# Fitting an antibody to the helical face of CutA

The surface this antibody Fv covers is mostly helical, with glutamates and arginines surrounding a small hydrophobic patch. It belongs to the periplasmic divalent cation tolerance protein CutA from Sphingomonadaceae. All structures and outcomes here are computed predictions, and real binding may differ.

Target: MSEKIALVYTLFGSTEEARRVAMILIEEKLIVCANHLAPVVSQYLWEGELVEDQEHPSLFKTSDSNVAATMARLKELHGYDTPAILSWLADRAEPAFDNWVKAQLQRT

Starting design: VH: EVQLVQSGAEVKKPGESLKISCKGSGYTRTSPNSGWVRQMPGKGLEWMGIIYSTTSVTRYSPSFQGQVTISADKSITTAYLQWSSLKASDTAMYYCAREDDSKQTGFGYWGQGTLVTVSS VL: DIVMTQTPLSSPVTLGQPASISCRSSQSFFPDLLPLFLSWLQQRPGQPPRLLIYKASSRASGVPDRFSGSGAGTDFTLKISRVEAEDVGVYYCMQDMLGRITFGGGTKVEIK

Folding the sequences together gives this model.
């Protein structure tokens, strides 16, 4: 079966950290590209208390076979102790983009 | 405690091949990315290239592209630097360097160096 | 490639006095990010290099607080507040942005 493109999502404490981590992942050929989204207000419980933070989400694009390695590397590079790191598959990709992704992840 | 141990000093003649090694131990995570640095006698540090542990992708400084080969074993515990045909100008100290466990950029672990002498 | 230029080439200093070493990059595609990839190394005579500072200003484990790094954009400084005899050696700045690692030319610190 043709390998699908995967999206990997996480949030950072700053835009600079998001850009640093993305550059490392691209250089290591774990991801093809990154989208750094507008900042969000995150709400969650921490030690029984509701917390609000500003966070900086990023969406990384890679191949399905790279997802596990990408998530592991993100955990190593991430500034948080327990970062939210999620992935999902794109059902389809436009053929020229799909070919470009595969070419970018080609390893020597 | 993290340690990088390099293979011993080498005395070689021009045209000979050579493969030197850098073995890491004591990591709490998967072996980190491994780089190689040349220091010619009395000179500064020169970056040669790196192998990324998760992808086995290699990248070389332009001065060393095509001049050496960087590789690692499957476990990435040992990284290698090799020449197919040594030149006298390859006489230098060679250091391996690896990222530390701190999740930060920087090469916090350094081997003791391997002296390579190439002479007729 | 980014060229890293260090000054001075040699810094003779009296024991207990400060030393200051400058590192400038030729250009940066992302000058706001360069500090996140900027390190300082120490090489004592006859020894391998040792990481002192990473991310421009963060001290590596075991590095005394008399060492401090600063800088932004393309200009960076390593300071030793009170030089000790064990600080003799050559200091290098290093950048590792974009997988194209380059070193400064080195600054020799010696006791006069």
């Amino acid at each position: 079966m043709s390998e699908k493109i995967a999206l990997v999502y996480t949030l950072f404490g700053s835009t600079e950290e998001a850009r640093r981590v993305a550059m490392i992942l691209i250089e290591e050929k774990l991801i093809v590209c990154a989208n750094h989204l507008a900042p969000v207000v995150s709400q969650y419980l921490w030690e029984g208390e509701l917390v609000e933070d500003q966070e900086h989400p990023s969406l990384f694009k890679t191949s399905d076979s790279n997802v596990a390695a990408t998530m592991a590397r993100l955990k190593e590079l991430h500034g948080y102790d327990t970062p939210a790191i999620l992935s999902w598959l794109a059902d389809r990709a436009e053929p020229a983009f799909d070919n470009w992704v595969k070419a970018q992840l080609q390893r020597t | 405690e993290v340690q990088l141990v390099q293979s011993g000093a080498e005395v070689k003649k021009p045209g000979e091949s050579l493969k030197i090694s850098c073995k890491g131990s004591g990591y709490t995570r998967t072996s980190p990315n491994s780089g190689w640095v040349r220091q010619m006698p009395g000179k500064g540090l020169e970056w040669m290239g790196i192998i990324y542990s998760t992808t086995s992708v290699t990248r070389y400084s332009p001065s060393f592209q095509g001049q050496v080969t960087i590789s690692a074993d499957k476990s990435i515990t040992t990284a290698y630097l090799q020449w197919s045909s040594l030149k006298a100008s390859d006489t230098a100290m060679y250091y391996c360097a690896r990222e530390d466990d701190s999740k930060q950029t920087g090469f916090g672990y350094w081997g003791q160096g391997t002296l390579v002498t190439v002479s007729s | 490639d980014i060229v890293m230029t260090q000054t001075p080439l040699s810094s003779p200093v009296t024991l207990g006095q400060p030393a200051s070493i400058s590192c400038r990059s030729s250009q940066s595609f992302f000058p706001d990010l360069l500090p996140l990839f900027l390190s300082w190394l120490q090489q004592r005579p006859g020894q391998p290099p040792r990481l002192l500072i990473y991310k421009a200003s963060s001290r590596a484990s075991g590095v005394p607080d008399r060492f401090s790094g600063s800088g932004a954009g393309t200009d960076f400084t390593l300071k030793i507040s009170r030089v000790e005899a064990e600080d003799v050696g050559v200091y290098y700045c290093m950048q590792d942005m974009l997988g194209r690692i380059t070193f400064g030319g080195g600054t020799k610190v010696e006791i006069k």

Numbering is sequential along each chain. Each mutant is made from, and compared with, the template: the best design so far.

## Mutant 1

Problem: What does light-chain Phe30Leu do in CDR-L1?

Solution: Predicted binding is about the same. Phenylalanine rests against target Met23, while leucine only grazes target Arg19, so the ring's contact seems dispensable.

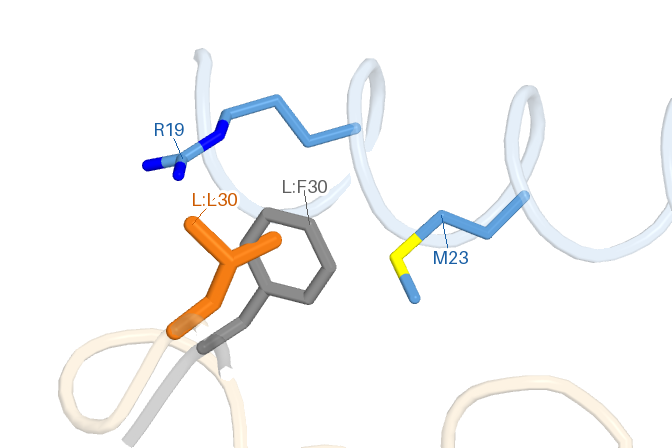
Light-chain Phe30Leu, with the old side chain gray, the new one orange and target Arg19 and Met23 blue. In every panel, a dashed line is a polar contact in that particular model; the text goes by what most predictions agree on, which may be fewer bonds.

## Mutant 2

Problem: How do heavy-chain Arg29His and light-chain Leu33Lys fare together?

Solution: The mutant is predicted to bind far worse and cannot be placed reliably. Heavy-chain Arg29 normally forms a salt bridge with target Glu76, and light-chain Leu33 touches target Glu16 and Arg19. Either loss could matter.

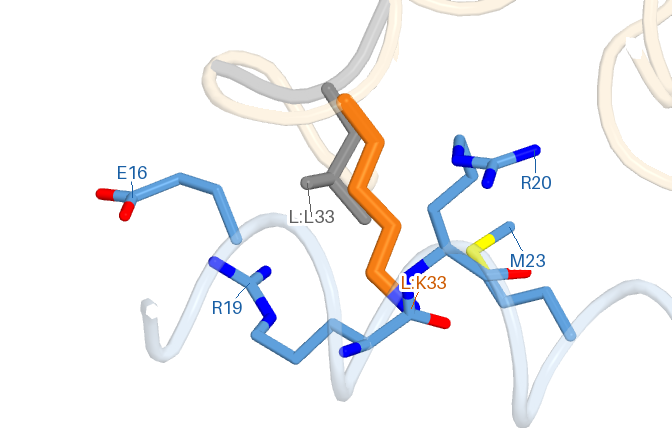
Light-chain Leu33Lys, overlaid near target Glu16, Arg19, Arg20 and Met23.

## Mutant 3

Problem: What if light-chain Phe30Tyr adds a hydroxyl?

Solution: Expected binding hardly changes. Tyrosine lies against target Met23 as phenylalanine does.

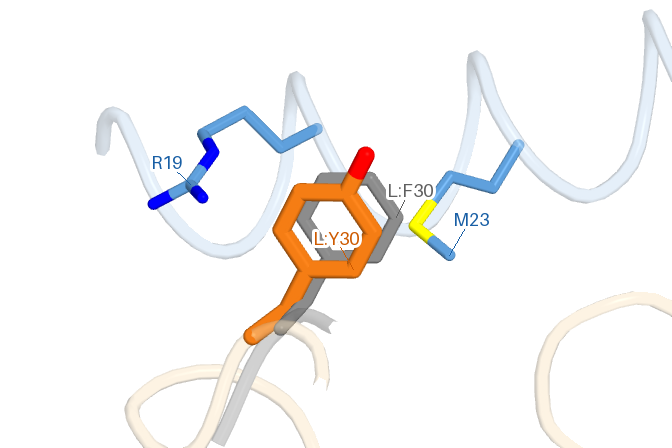
Light-chain Phe30Tyr beside target Arg19 and Met23.

## Mutant 4

Problem: What follows from heavy-chain Tyr52Glu plus Glu99Arg?

Solution: Far worse binding is predicted, with no dependable pose. The original tyrosine lies against target Glu27 and Glu28, and the original glutamate pairs with target Arg73. Each substitution could bring repulsion.

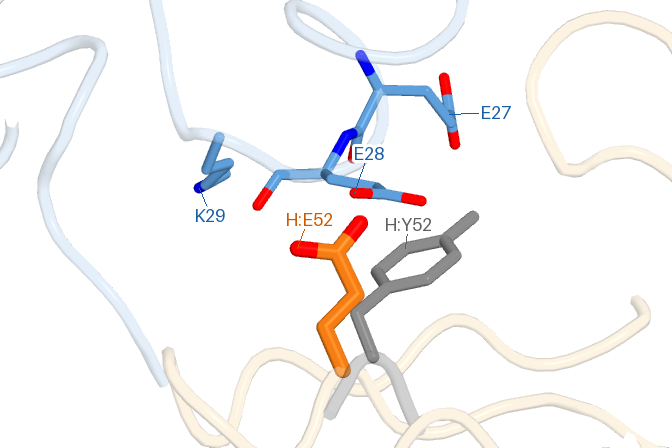
Heavy-chain Tyr52Glu, overlaid near target Glu27, Glu28 and Lys29.

## Mutant 5

Problem: How about heavy-chain Thr55Ile with light-chain Leu98Tyr?

Solution: This pair is predicted to bind far worse, and its placement is uncertain. Isoleucine lacks threonine's hydroxyl for hydrogen bonding to the target Glu28 backbone, while tyrosine adds bulk where leucine meets target Met23. Neither effect is isolated.

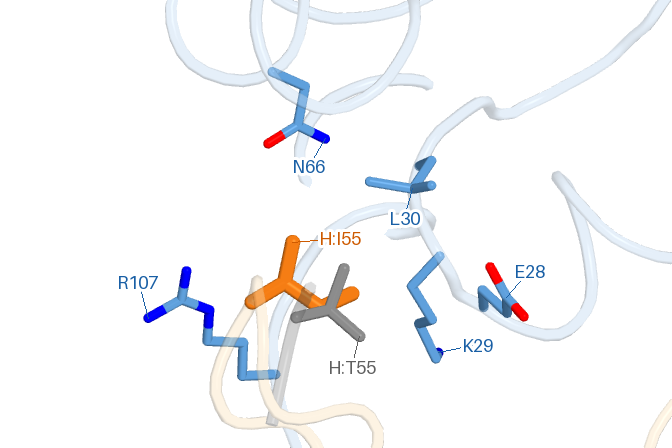
Heavy-chain Thr55Ile beside target Glu28, Leu30 and Arg107.

## Mutant 6

Problem: What do heavy-chain Arg29Tyr and Thr55Ser do?

Solution: Modelled binding is far worse, with no trustworthy pose. Tyrosine cannot keep the salt bridge to target Glu76. Serine retains a hydroxyl but may fit less snugly against target Leu30 and Arg107.

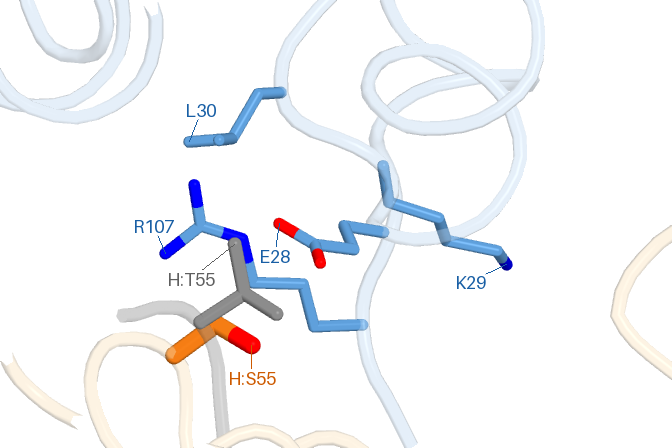
Heavy-chain Thr55Ser, overlaid near target Glu28, Leu30 and Arg107.

## Mutant 7

Problem: How does heavy-chain Thr55Tyr fare alone?

Solution: It is predicted to bind far worse and finds no reliable placement. A large ring probably cannot reproduce threonine's close hydrogen bond to the target backbone.

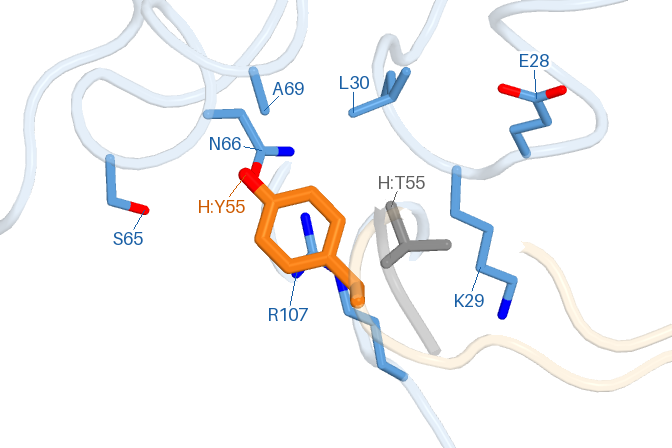
Heavy-chain Thr55Tyr, overlaid near target Glu28, Leu30 and Arg107.

## Mutant 8

Problem: What happens with heavy-chain Tyr52Lys and light-chain Leu36Lys?

Solution: Predicted binding is far worse, and the pose is unresolved. Lysine might complement target Glu27 and Glu28, but it sacrifices tyrosine's ring. The other lysine replaces a leucine touching target Glu16 and Arg20, and may repel that arginine.

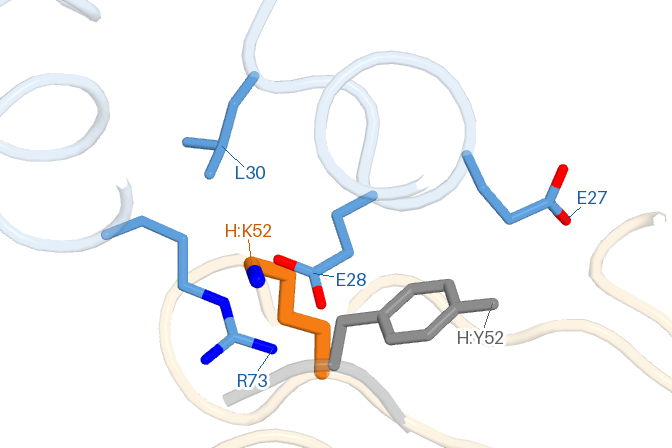
Heavy-chain Tyr52Lys, overlaid near target Glu27, Glu28, Leu30 and Arg73.

## Mutant 9

Problem: What does light-chain Leu36Glu change?

Solution: Predicted binding stays level. Glutamate keeps leucine's contacts and adds a salt bridge to target Arg20, but light-chain Lys55 loses its bridge to target Glu17. The effects may cancel.

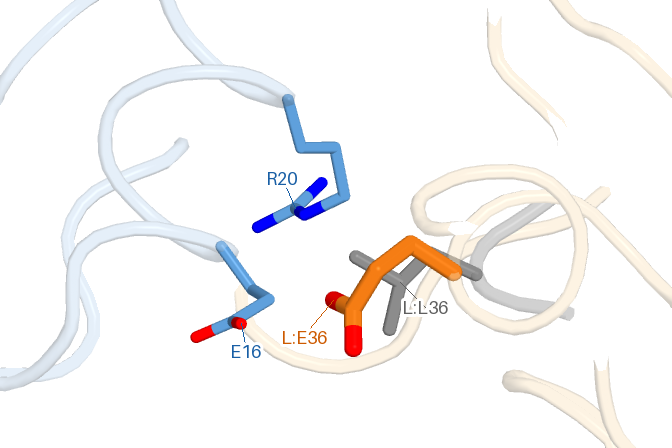
Light-chain Leu36Glu beside target Glu16 and Arg20.

## Mutant 10

Problem: What does heavy-chain Thr54Leu do in CDR-H2?

Solution: The mutant is predicted to bind better and becomes the template. Threonine only brushes target Leu30 and Arg107, whereas leucine settles against target Arg73. Its longer, nonpolar side chain probably reaches the arginine's hydrocarbon stem.

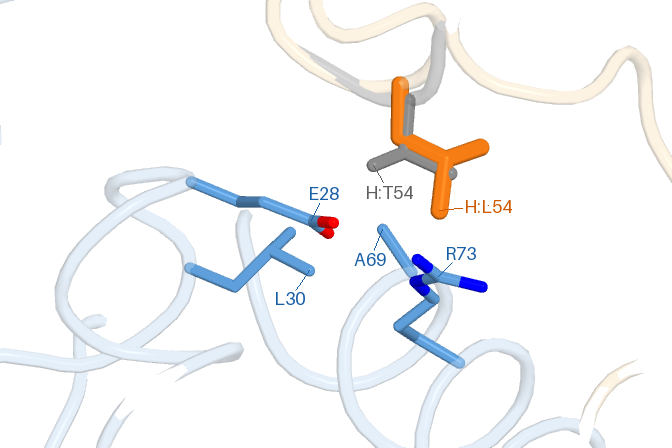
Heavy-chain Thr54Leu beside target Glu28, Leu30, Ala69 and Arg73.

## Mutant 11

Problem: How do heavy-chain Arg29Leu and Arg59Ser fare?

Solution: They are predicted to make binding far worse. Neither residue at heavy-chain position 29 makes a steady contact here. Heavy-chain Arg59 holds target Glu27 by a salt bridge and a backbone hydrogen bond, while serine scarcely reaches it. That loss is the likelier cause, though untested alone.

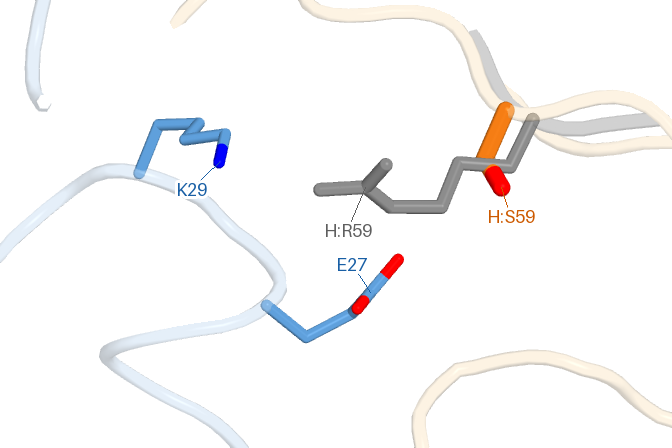
Heavy-chain Arg59Ser beside target Glu27 and Lys29.

## Mutant 12

Problem: What does heavy-chain Tyr52Glu do by itself?

Solution: Far worse binding is expected, with no convincing pose. The template's tyrosine hydrogen-bonds to target Glu27 and also lies against target Glu28. Glutamate removes the ring and probably repels both acids.

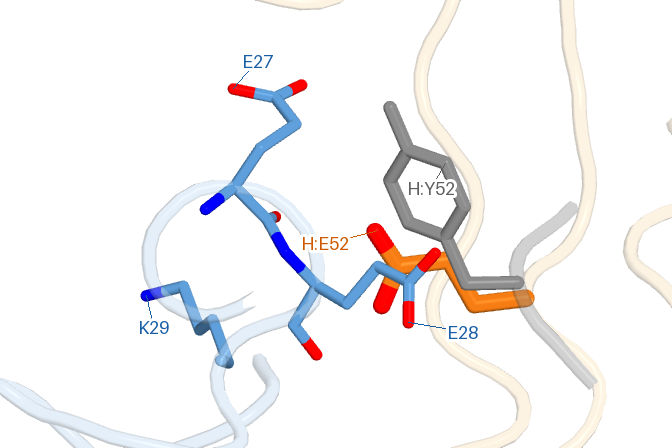
Heavy-chain Tyr52Glu, overlaid near target Glu27, Glu28 and Lys29.

## Mutant 13

Problem: What if heavy-chain Lys103Gly removes a CDR-H3 side chain?

Solution: Better binding is predicted, making this the template. Lysine's contact with target Gly79 gives way to faint ones with target Arg20, Glu76 and Leu77. Heavy-chain Gln104 gains a hydrogen bond to the target Leu77 backbone, although heavy-chain Arg59 packs less against target Glu27. Glycine's flexibility may let the loop settle.

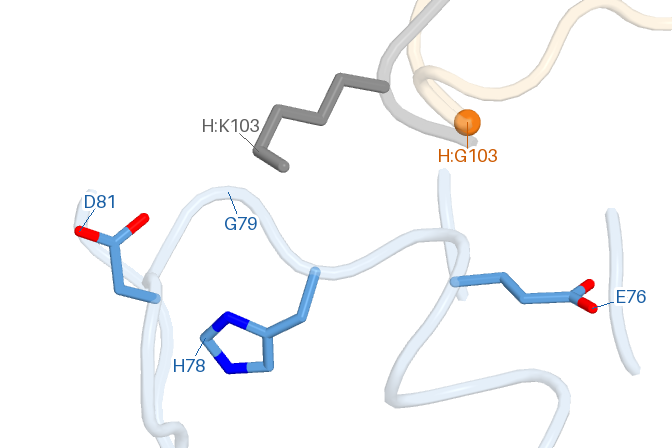
Heavy-chain Lys103Gly beside target Glu76, His78, Gly79 and Asp81.

## Mutant 14

Problem: How does light-chain Leu98Phe fare in CDR-L3?

Solution: It is predicted to bind about as well, so the template stays. The ring extends leucine's contact with target Met23 to target Ile26 and Glu27. The contacts do not explain why this brings no gain.

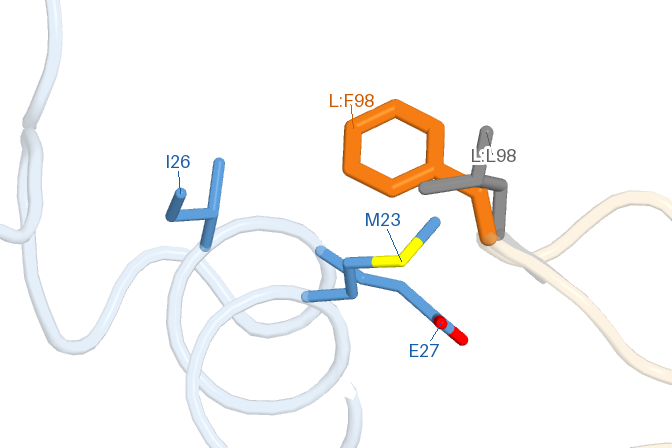
Light-chain Leu98Phe beside target Met23, Ile26 and Glu27.

## Mutant 15

Problem: What if heavy-chain Gly106Lys accompanies light-chain Leu98Phe?

Solution: This mutant is predicted to bind better, and both substitutions enter the template. Where glycine has no steady contact, lysine forms a salt bridge with target Glu27, and heavy-chain Arg59 trades its own bridge for a bond to that residue's backbone. Heavy-chain Gly103 gains a backbone hydrogen bond to target Arg20, while heavy-chain Gln104 loses its bond and light-chain Phe37 leaves target Ile24. Since the new phenylalanine packs as before and is neutral alone, lysine probably supplies the gain, perhaps with its help.

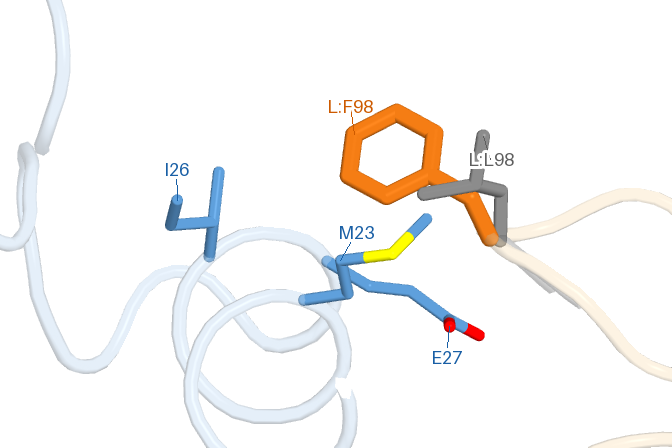
Light-chain Leu98Phe beside target Met23, Ile26 and Glu27.

## Mutant 16

Problem: What comes of light-chain Leu33Ile?

Solution: Computed binding is essentially unchanged. Both isomers touch target Glu16 and Arg19, so branching seems unimportant here.

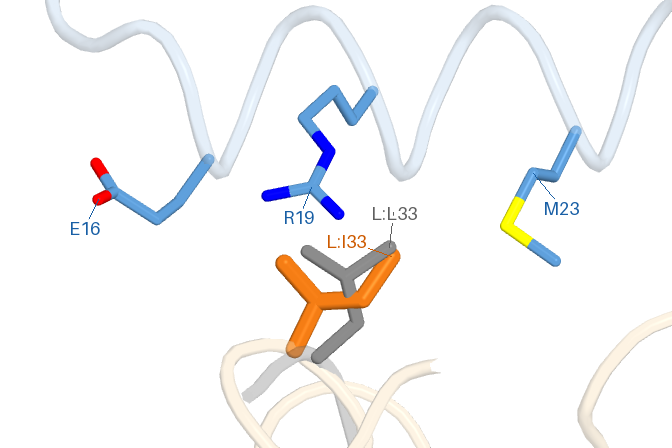
Light-chain Leu33Ile beside target Glu16, Arg19 and Met23.

## Mutant 17

Problem: What does heavy-chain Asn33Lys do in CDR-H1?

Solution: It is predicted to bind far worse. Asparagine's hydrogen bond to target Glu28 disappears. Lysine takes over the salt bridge to target Glu76 from heavy-chain Arg29 but presses against target Arg73, which probably repels it. Heavy-chain Leu54 also loses contact with target Leu30.

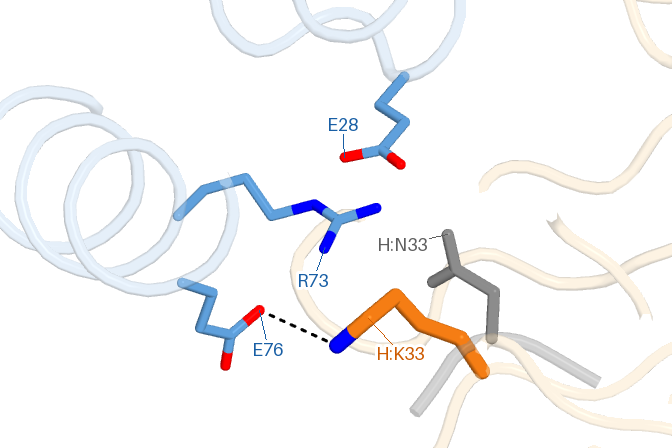
Heavy-chain Asn33Lys beside target Glu28, Arg73 and Glu76.

## Mutant 18

Problem: How do heavy-chain Arg59Phe and light-chain Leu36Asn fare?

Solution: Predicted binding is far worse, with no secure placement. Phenylalanine cannot make arginine's hydrogen bond to the target Glu27 backbone, and asparagine may cover target Glu16 and Arg20 less well than leucine. Either could be responsible.

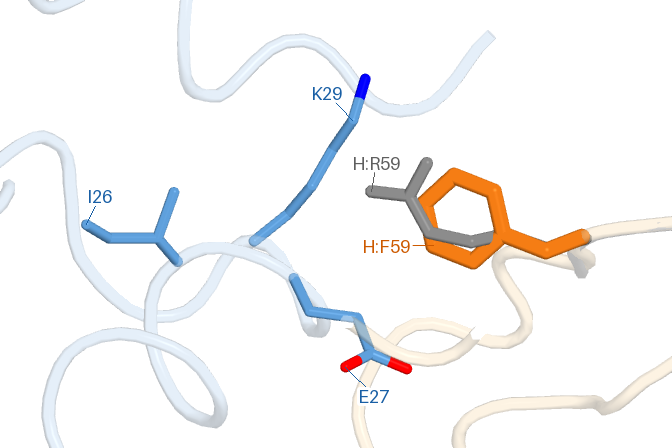
Heavy-chain Arg59Phe, overlaid near target Ile26, Glu27 and Lys29.

## What CutA wants from a binder

The best design is mutant 15, carrying heavy-chain Thr54Leu, Lys103Gly and Gly106Lys with light-chain Leu98Phe. It is predicted to bind far better than the starting design.

Final design: VH: EVQLVQSGAEVKKPGESLKISCKGSGYTRTSPNSGWVRQMPGKGLEWMGIIYSLTSVTRYSPSFQGQVTISADKSITTAYLQWSSLKASDTAMYYCAREDDSGQTKFGYWGQGTLVTVSS VL: DIVMTQTPLSSPVTLGQPASISCRSSQSFFPDLLPLFLSWLQQRPGQPPRLLIYKASSRASGVPDRFSGSGAGTDFTLKISRVEAEDVGVYYCMQDMFGRITFGGGTKVEIK

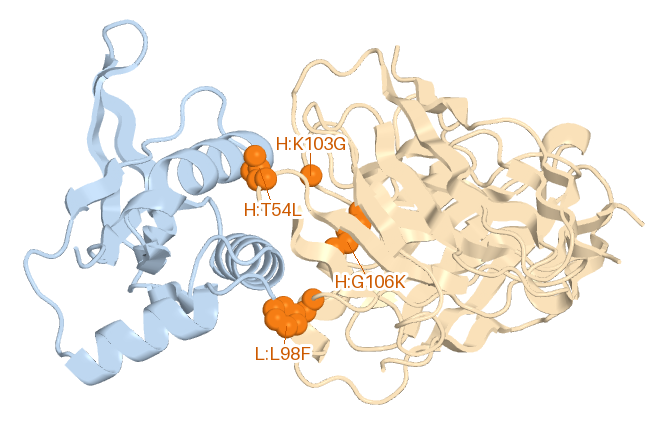
The final complex, with the target pale blue, the binder pale orange and side chains that differ from the start as orange spheres.

The predictions favor a heavy chain that surrounds target Glu27 and Glu28 with polar partners: aromatic Tyr52, compact Asn33 and Thr55, and basic Arg59 and Lys106. On the same chain, they favor nonpolar Leu54 against target Leu30 and Arg73, and flexible Gly103 in CDR-H3.

The light chain covers target Met23 and its charged neighbours, and seems more forgiving. Its position 30 accepts phenylalanine, tyrosine or leucine, 33 leucine or isoleucine, 36 leucine or glutamate, and 98 leucine or phenylalanine.

The predictions disfavor an acid at heavy-chain position 52, a bulky ring at 55 and lysine at 33. They also caution against adding a salt bridge without checking which contacts it displaces and which like charges lie nearby.